Stepwise changes to an antibody Fv against ribosomal protein uL29

The target is the archaeal large ribosomal subunit protein uL29: MAILRNKEIRSMNKDQLITKMADLNRELIKYRSQIAMGTLPENPGRIKLIKKTIAKIKTSMNNQQEEVKKSNA

The starting Fv, numbered sequentially along its heavy (H:) and light (L:) chains, is: VH: QVQLVESGGGVVQPGRSLRLSCAASGFTLSSYAMHWVRQAPGKGLEWVAIINRIGGPTYYADSVKGRFTISRDNSKNTLHLQMNSLRAEDTAIYYCARQEAYKIGGIYTVALDVWGQGTTVTVSS VL: QSVLTQPPSVSEAPRQRVTISCSGSSSDSGDWDINWYQQFPGKAPKLLIYYNDKRPSGVSDRFSGSKSGTSASLAISGLQSEDEAYYYCAALDIDEIRWVFGGGTKLTVL

Modelled complex:
């Protein structure tokens, strides 16, 4: 059911996370276009799942940035 | 001159059924997702149902799920709402509304840009 | 389920400016594109604002919208007696495929 598990996210470097987040955002844009044009999704739960996954990725990237800042101080 | 006209409202007893119709003119109904929105006397707007531009899928407010069915006949440019097992709390003016798409830069957004003038449903003993 | 909350009423003198607030109940509403609808008694609602601050053709620039986070506002400048109506904020929640309407605000021009 999850697009990415927490273990998978933790194993990805920043470039991989940025790429995945861009792909997920493109998918969201497609859903918004489809809904706007009057074509409703069969599985609206995926939109919520994409948004949750993006939030997890953002949190992971913030944690990685905080760890870099601490090691360079 | 884009227009939506609802009909089929009336006074019915609880537990009975009514079928509402919405006739579209001045535009092709099959290009749009369509909605029913209701307003109880002295109350605000409550969304009821949406239908895909070609007939399915459909989605409903929890308050009407399992009792109401939204449908469309695109060849006749009409939208319908079958209301079964009617309750006193279903008493309202029922509007049909058109969902229009807007492109703002690289994103799409929606609004209900055309509304009918409504048909009144009263459910009372 | 996320809701949009509006004050029940606002009032202001002619020619003045009034704002009507619309607050989302959860952080999910921060992603919502807010519409505003005007409704005169006995009439159908009319689209006034879409996408937080855009006016459809034929709507006076006296009406303006804004949004910050989960809070949105409708402002009406140069108030006229003809502006007395109910005003609803609304959005399509694409996660649940449902429209959410605020409870409505009655505007009285004193």

All structures and outcomes described here are model predictions rather than measurements.

Step 1 changes H:alanine 33 to threonine and H:alanine 101 to leucine. H:Ala33, in CDR-H1, rests on Gly38 of the target (whose residues carry no prefix), and H:Ala101, in CDR-H3, rests on Ala36. Predicted affinity decreases sharply, and the starting design remains the incumbent, the best so far. The variant has no reliable pose, but small residues facing small residues may leave little room for growth.

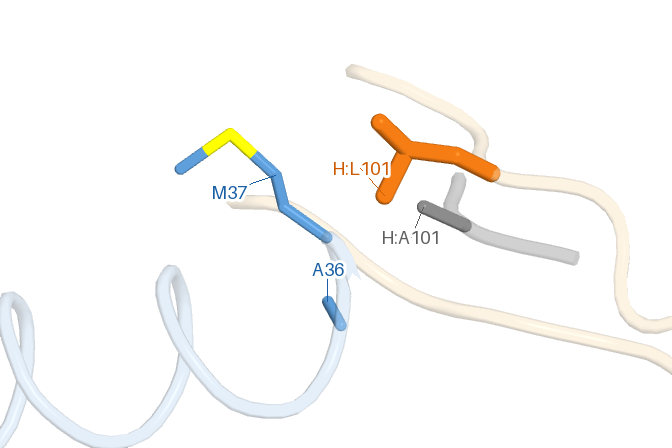
H:Ala101 to leucine near Ala36 and Met37, with the old side chain gray, the new one orange and target residues blue. Each close-up shows one of several predicted models, with close polar atoms joined by dashes; only those that persist from model to model count as bonds in the text.

Step 2 changes H:isoleucine 50 to methionine and H:tyrosine 59 to isoleucine in CDR-H2. Both original residues touch Leu40 in a target loop, and H:Tyr59 also contacts Pro44 and hydrogen-bonds to the Pro41 backbone. The variant scores below the incumbent. Its placement is uncertain, though isoleucine cannot supply that hydrogen bond, which may contribute.

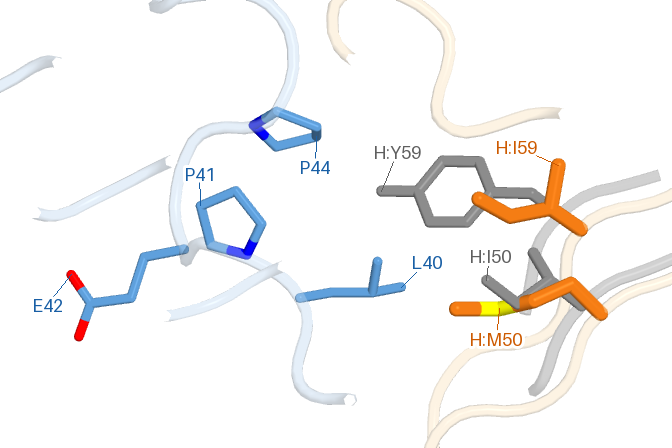
H:Ile50 to methionine and H:Tyr59 to isoleucine, with Leu40, Pro41 and Pro44.

Step 3 changes H:arginine 53 to glutamine and L:aspartate 95 to valine. H:Arg53 lies against Gly38, their backbones hydrogen-bonded, while L:Asp95 in CDR-L3 touches Lys48 and forms a salt bridge with Lys51. The pair is expected to reduce affinity and is dropped. Without a dependable model of the complex, neither change can be singled out.

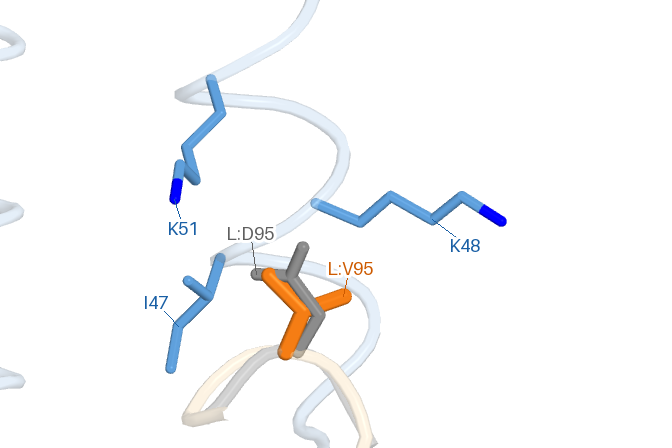
L:Asp95 to valine, with Ile47, Lys48 and Lys51.

Step 4 changes H:asparagine 52 to glycine and H:tyrosine 108 to leucine. H:Asn52 contacts Leu40; H:Tyr108 covers Ser33, Ala36 and Met37 on a target helix and hydrogen-bonds to Arg32 through its backbone. Predicted affinity increases, and this variant becomes the incumbent. H:Leu108 keeps the packing without the hydrogen bond, and H:Gly52 only grazes Gly38 and Leu40. Removing a polar side chain beside hydrophobic Leu40 may let the loops fit together better, although the changes are not separated.

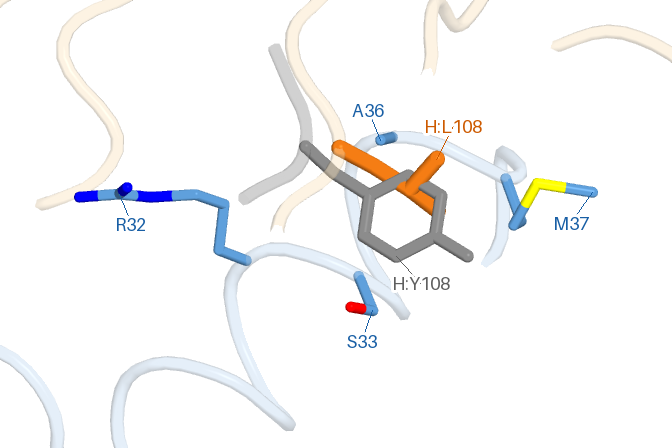
H:Tyr108 to leucine, with Arg32, Ser33, Ala36 and Met37.

Step 5 changes H:glycine 52 to arginine and H:proline 57 to glycine. The glycine lies just within reach of Gly38 and Leu40, and the proline sits against Leu40 and Glu42. The variant scores far below the incumbent and cannot be placed with confidence. Arginine plausibly crowds the target loop, while glycine at H:57 may loosen CDR-H2.

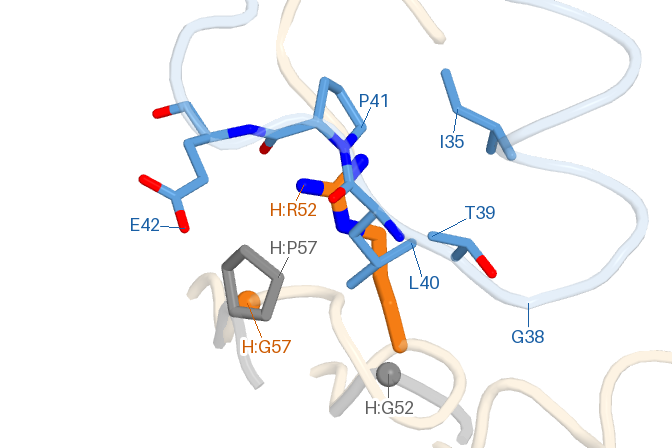
H:Gly52 to arginine and H:Pro57 to glycine, overlaid on the earlier design's pose near Gly38, Leu40 and Glu42.

Step 6 changes H:proline 57 to arginine and H:isoleucine 107 to proline. H:Pro57 contacts Leu40 and Glu42, and H:Ile107 brushes Ile29 and Arg32. Predicted affinity is essentially unchanged, so the incumbent stays. H:Arg57 packs along Leu40, Pro41 and Glu42, adding a hydrogen bond to the Leu40 backbone and a salt bridge with Glu42. However, H:Pro107 makes no lasting contact and L:Ile97 loses Pro44, so gains and losses may cancel.

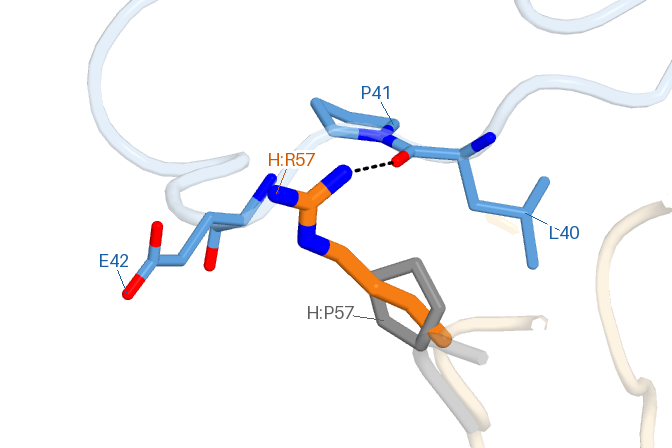
H:Pro57 to arginine, with Leu40, Pro41 and Glu42.

Step 7 changes H:leucine 108 to alanine and L:isoleucine 94 to glycine. The leucine covers Ser33, Ala36 and Met37, and the isoleucine meets Ile35 and Ile47. The variant scores level with the incumbent and is not kept. H:Ala108 retains Ser33 and restores the backbone hydrogen bond to Arg32, H:Ala101 picks up Met37, and L:Gly94 scarcely reaches its partners. Neither large side chain appears indispensable here.

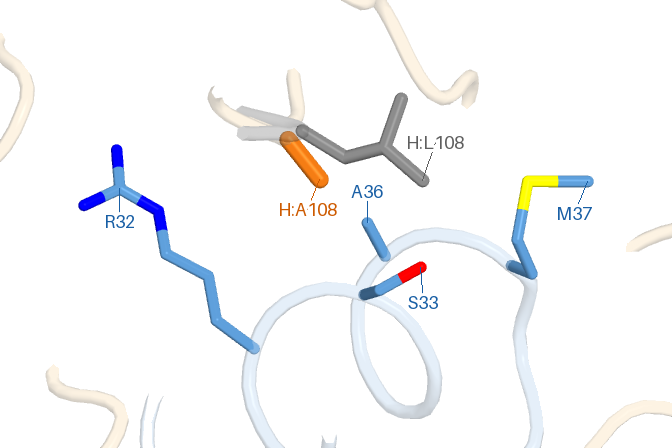
H:Leu108 to alanine, with Arg32, Ser33, Ala36 and Met37.

Step 8 changes H:tyrosine 59 to aspartate and L:isoleucine 97 to leucine. The tyrosine engages Leu40, Pro44 and the Pro41 backbone; the isoleucine touches Ile35, Pro41 and Pro44. The pair is predicted to destabilize the complex and is set aside. L:Leu97 keeps the same partners, whereas H:Asp59 has no persistent contact. A short, charged side chain probably cannot replace an aromatic ring on this nonpolar patch.

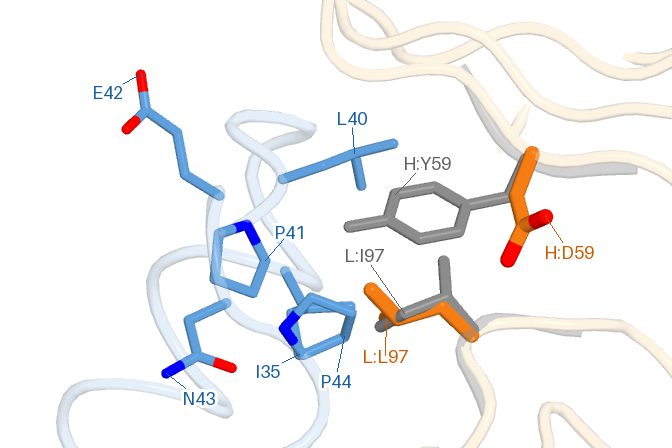
H:Tyr59 to aspartate and L:Ile97 to leucine, with Ile35, Leu40, Pro41 and Pro44.

Step 9 changes H:leucine 108 to tyrosine and L:isoleucine 94 to valine, at the residues facing Ser33, Ala36 and Met37, and Ile35 and Ile47, respectively. Predicted affinity holds steady, and the incumbent is retained. H:Tyr108 touches Ser33 and Met37, and L:Val94 touches Arg32 and Ile35. Nearby, H:Ala101 gains Met37, L:Asp95 trades its Lys48 contact for a salt bridge with Arg32, and L:Ile97 loses Pro44. Contacts seem to be redistributed without net benefit.

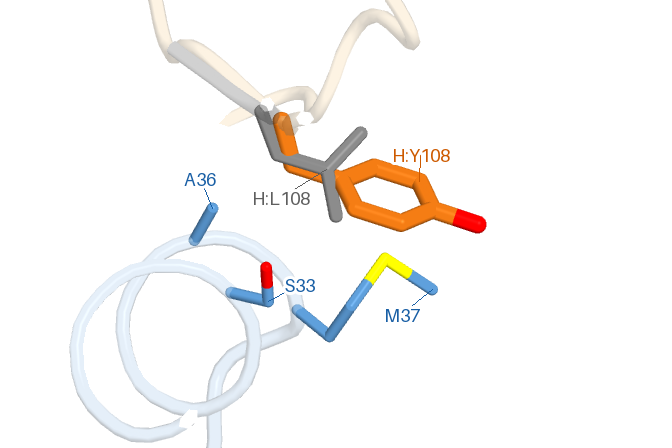
H:Leu108 to tyrosine, with Ser33, Ala36 and Met37.

Step 10 changes H:alanine 101 to glycine and H:leucine 108 to tyrosine. Both outgoing residues contact Ala36, and the leucine also covers Ser33 and Met37. The combination is expected to enhance affinity and is adopted as the incumbent. H:Gly101 makes only slight contact with Ala36, while H:Tyr108 now stretches along Ile29, Arg32, Ser33 and Ala36. H:Val110 gains Ile35 as L:Ile97 loses it. Since the tyrosine brought no gain in step 9, glycine may be what lets CDR-H3 settle along the helix, though it is not tested alone.

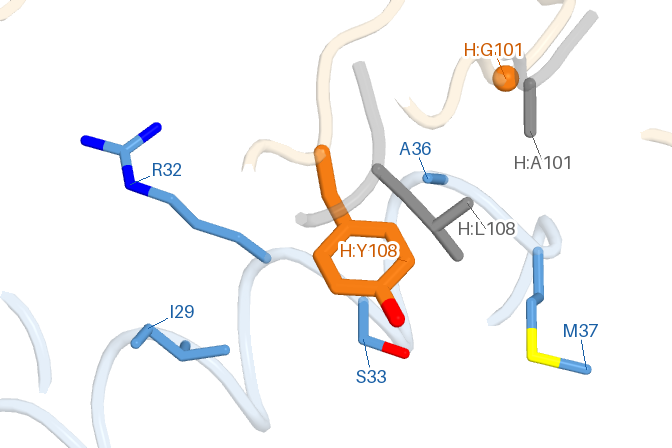
H:Ala101 to glycine and H:Leu108 to tyrosine, with Ile29, Arg32, Ser33 and Ala36.

Step 11 changes H:valine 110 to isoleucine and L:leucine 92 to phenylalanine. The valine rests on Ile35 and Ala36, and the leucine just reaches Ile35. The variant scores about the same as the incumbent, and neither change is kept. H:Ile110 preserves the valine's contacts and L:Phe92 packs more fully against Ile35, which apparently tolerates the extra hydrophobic bulk without rewarding it.

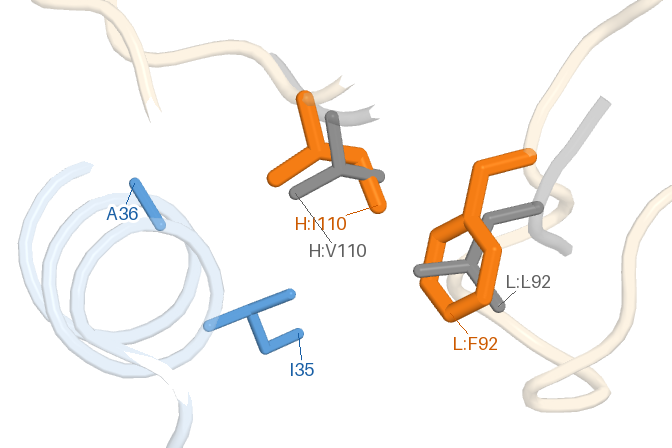
H:Val110 to isoleucine and L:Leu92 to phenylalanine, with Ile35 and Ala36.

Step 12 changes L:leucine 92 to phenylalanine and L:aspartate 95 to lysine. L:Leu92 skims Ile35, and L:Asp95 lies against Lys48 and Lys51, pairing with the charge of the latter. The changes are predicted to stabilize the complex, and both carry forward. L:Phe92 packs against Ile35, and L:Lys95 stays in contact with the target lysines despite their like charge. L:Asp28 in CDR-L1 takes over the salt bridge to Lys51, H:Arg53 gains Thr39, and H:Gln99 loses its hydrogen bond to the Ile35 backbone. The benefit may come from this rearrangement, with the long lysine chain supplying packing, but it belongs to the pair.

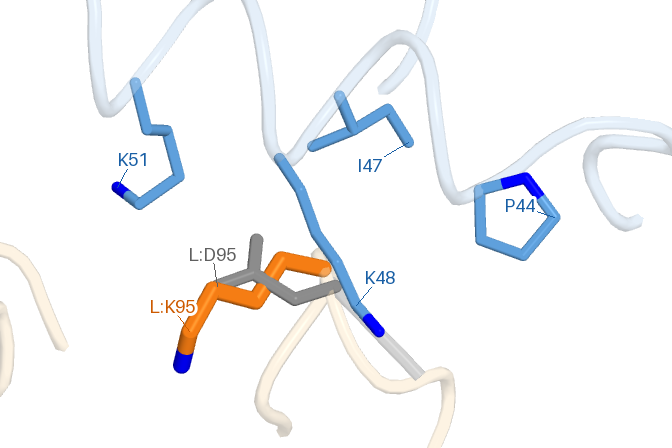
L:Asp95 to lysine, with Ile47, Lys48 and Lys51.

Step 13 changes H:glycine 101 to leucine and L:aspartate 28 to serine. The glycine lightly touches Ala36, and the aspartate forms a salt bridge with Lys51. Predicted affinity decreases steeply, leaving the incumbent in place. No trustworthy pose emerges, but leucine probably crowds the helix, as it may in step 1, and serine cannot balance the charge of Lys51.

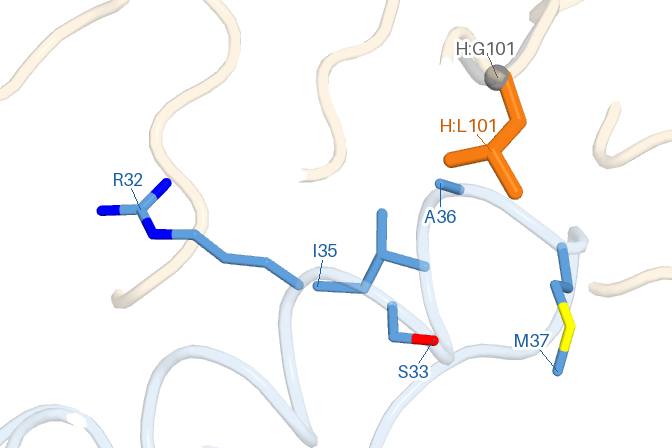
H:Gly101 to leucine, overlaid on the earlier design's pose near Ile35, Ala36 and Met37.

Step 14 changes H:serine 31 to phenylalanine and H:alanine 33 to tyrosine. The serine brushes Met37, and the alanine rests on Gly38. The variant scores well below the incumbent. H:Phe31 finds no stable partner, but H:Tyr33 packs against Ile35 and the Gly38 to Leu40 stretch, hydrogen-bonding to the backbone of that stretch and of Gln34. Meanwhile, H:Arg53 loses Thr39 and its backbone-to-backbone bond with Gly38, though it hydrogen-bonds to that backbone another way, and L:Asp28 packs less against Lys51. The ring may be forcing its way into a tight space, so added contacts need not signal a better fit.

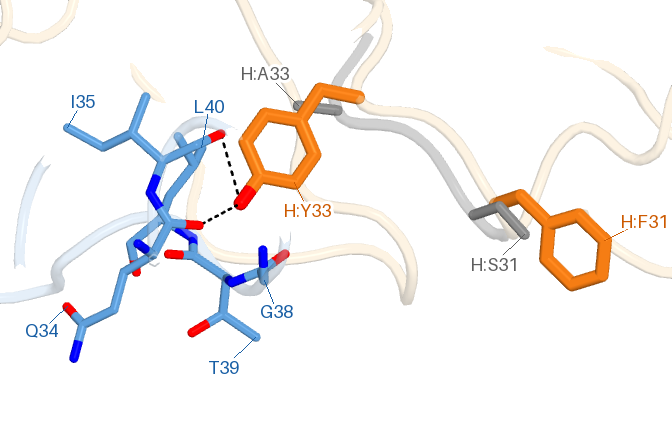
H:Ser31 to phenylalanine and H:Ala33 to tyrosine, with Gln34, Ile35, Gly38, Thr39 and Leu40.

Step 15 changes H:proline 57 to methionine and H:tyrosine 59 to leucine. Both originals contact Leu40, the proline also reaching Glu42 and the tyrosine Pro44 and the Pro41 backbone. This is expected to reduce affinity, and the incumbent stands. H:Met57 keeps the proline's partners, but H:Leu59 falls out of steady contact. L:Asp28 loses Lys51 and L:Ile97 loses Pro44, although H:Gln99 regains its hydrogen bond. Together with steps 2 and 8, this suggests that H:59 needs the reach and hydroxyl of tyrosine, beyond hydrophobicity alone.

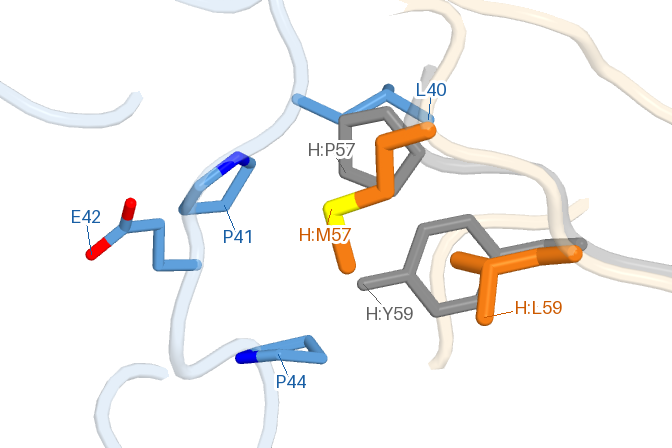
H:Pro57 to methionine and H:Tyr59 to leucine, with Leu40, Pro41, Glu42 and Pro44.

Step 16 changes H:glycine 101 to glutamate and L:isoleucine 94 to valine. The glycine grazes Ala36, and the isoleucine contacts Arg32, Ile35 and Ile47. The pair is predicted to destabilize the complex severely and is discarded. The pose is unresolved, but valine was tolerated in step 9, so a bulky, charged glutamate beside Ala36 is the likelier cause.

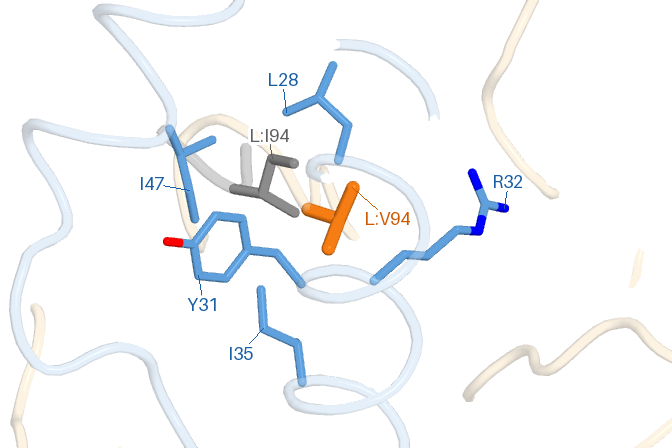
L:Ile94 to valine, with Arg32, Ile35 and Ile47.

Step 17 changes H:glycine 101 to serine and H:valine 110 to histidine. Both positions face Ala36, and the valine also touches Ile35. Predicted affinity decreases greatly, and the variant is not adopted. H:Ser101 presses on Ala36 and H:His110 keeps the valine's partners. H:Arg53 gains a hydrogen bond to the Met37 backbone, while H:Tyr108 loses Ile29 and L:Asp28 packs less against Lys51. Larger, polar groups probably sit poorly on this nonpolar face of the helix.

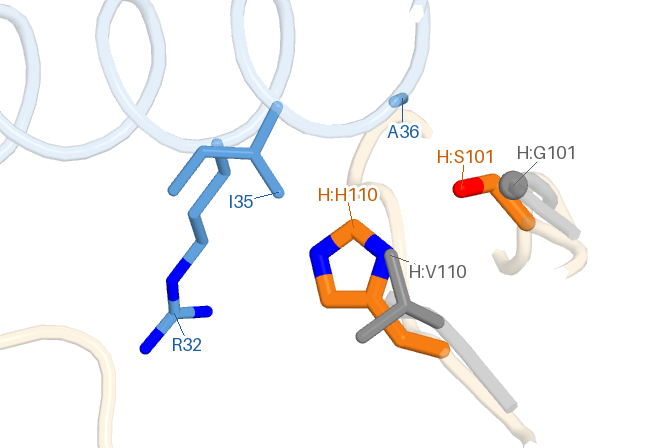
H:Gly101 to serine and H:Val110 to histidine, with Ile35 and Ala36.

The best design overall is the incumbent from step 12, which scores far above the start and has a confidently modelled interface. Its net changes are H:Gly52, H:Gly101, L:Phe92 and L:Lys95, and its sequence is: VH: QVQLVESGGGVVQPGRSLRLSCAASGFTLSSYAMHWVRQAPGKGLEWVAIIGRIGGPTYYADSVKGRFTISRDNSKNTLHLQMNSLRAEDTAIYYCARQEGYKIGGIYTVALDVWGQGTTVTVSS VL: QSVLTQPPSVSEAPRQRVTISCSGSSSDSGDWDINWYQQFPGKAPKLLIYYNDKRPSGVSDRFSGSKSGTSASLAISGLQSEDEAYYYCAAFDIKEIRWVFGGGTKLTVL

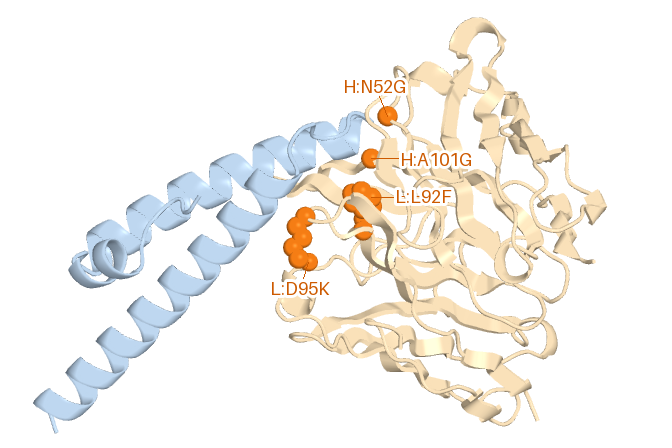
The final complex, with the target pale blue, the binder pale orange and side chains that differ from the start as orange spheres.

The predictions favor very small residues opposite Ala36, Gly38 and Leu40, namely glycine at H:101 and H:52 and alanine at H:33. The target loop is held by H:Ile50 on Leu40, the H:Arg53 backbone at Gly38, and H:Tyr59, which combines packing on Leu40 and Pro44 with a hydrogen bond to Pro41. Ile35 suits nonpolar neighbors such as H:Val110, L:Phe92 and L:Ile94, and H:Tyr108 lies along the same helix, although H:108 and L:94 tolerate smaller residues. Lys48 and Lys51 are met by acidic partners, L:Glu96 for the former and L:Asp28 and L:Asp31 for the latter, so L:95 need not be acidic. Although every change is tested in a pair, the predictions consistently argue against enlarging H:33 or H:101 and against replacing H:Tyr59, and they discourage bulk at H:52 and polar side chains against Ile35 and Ala36.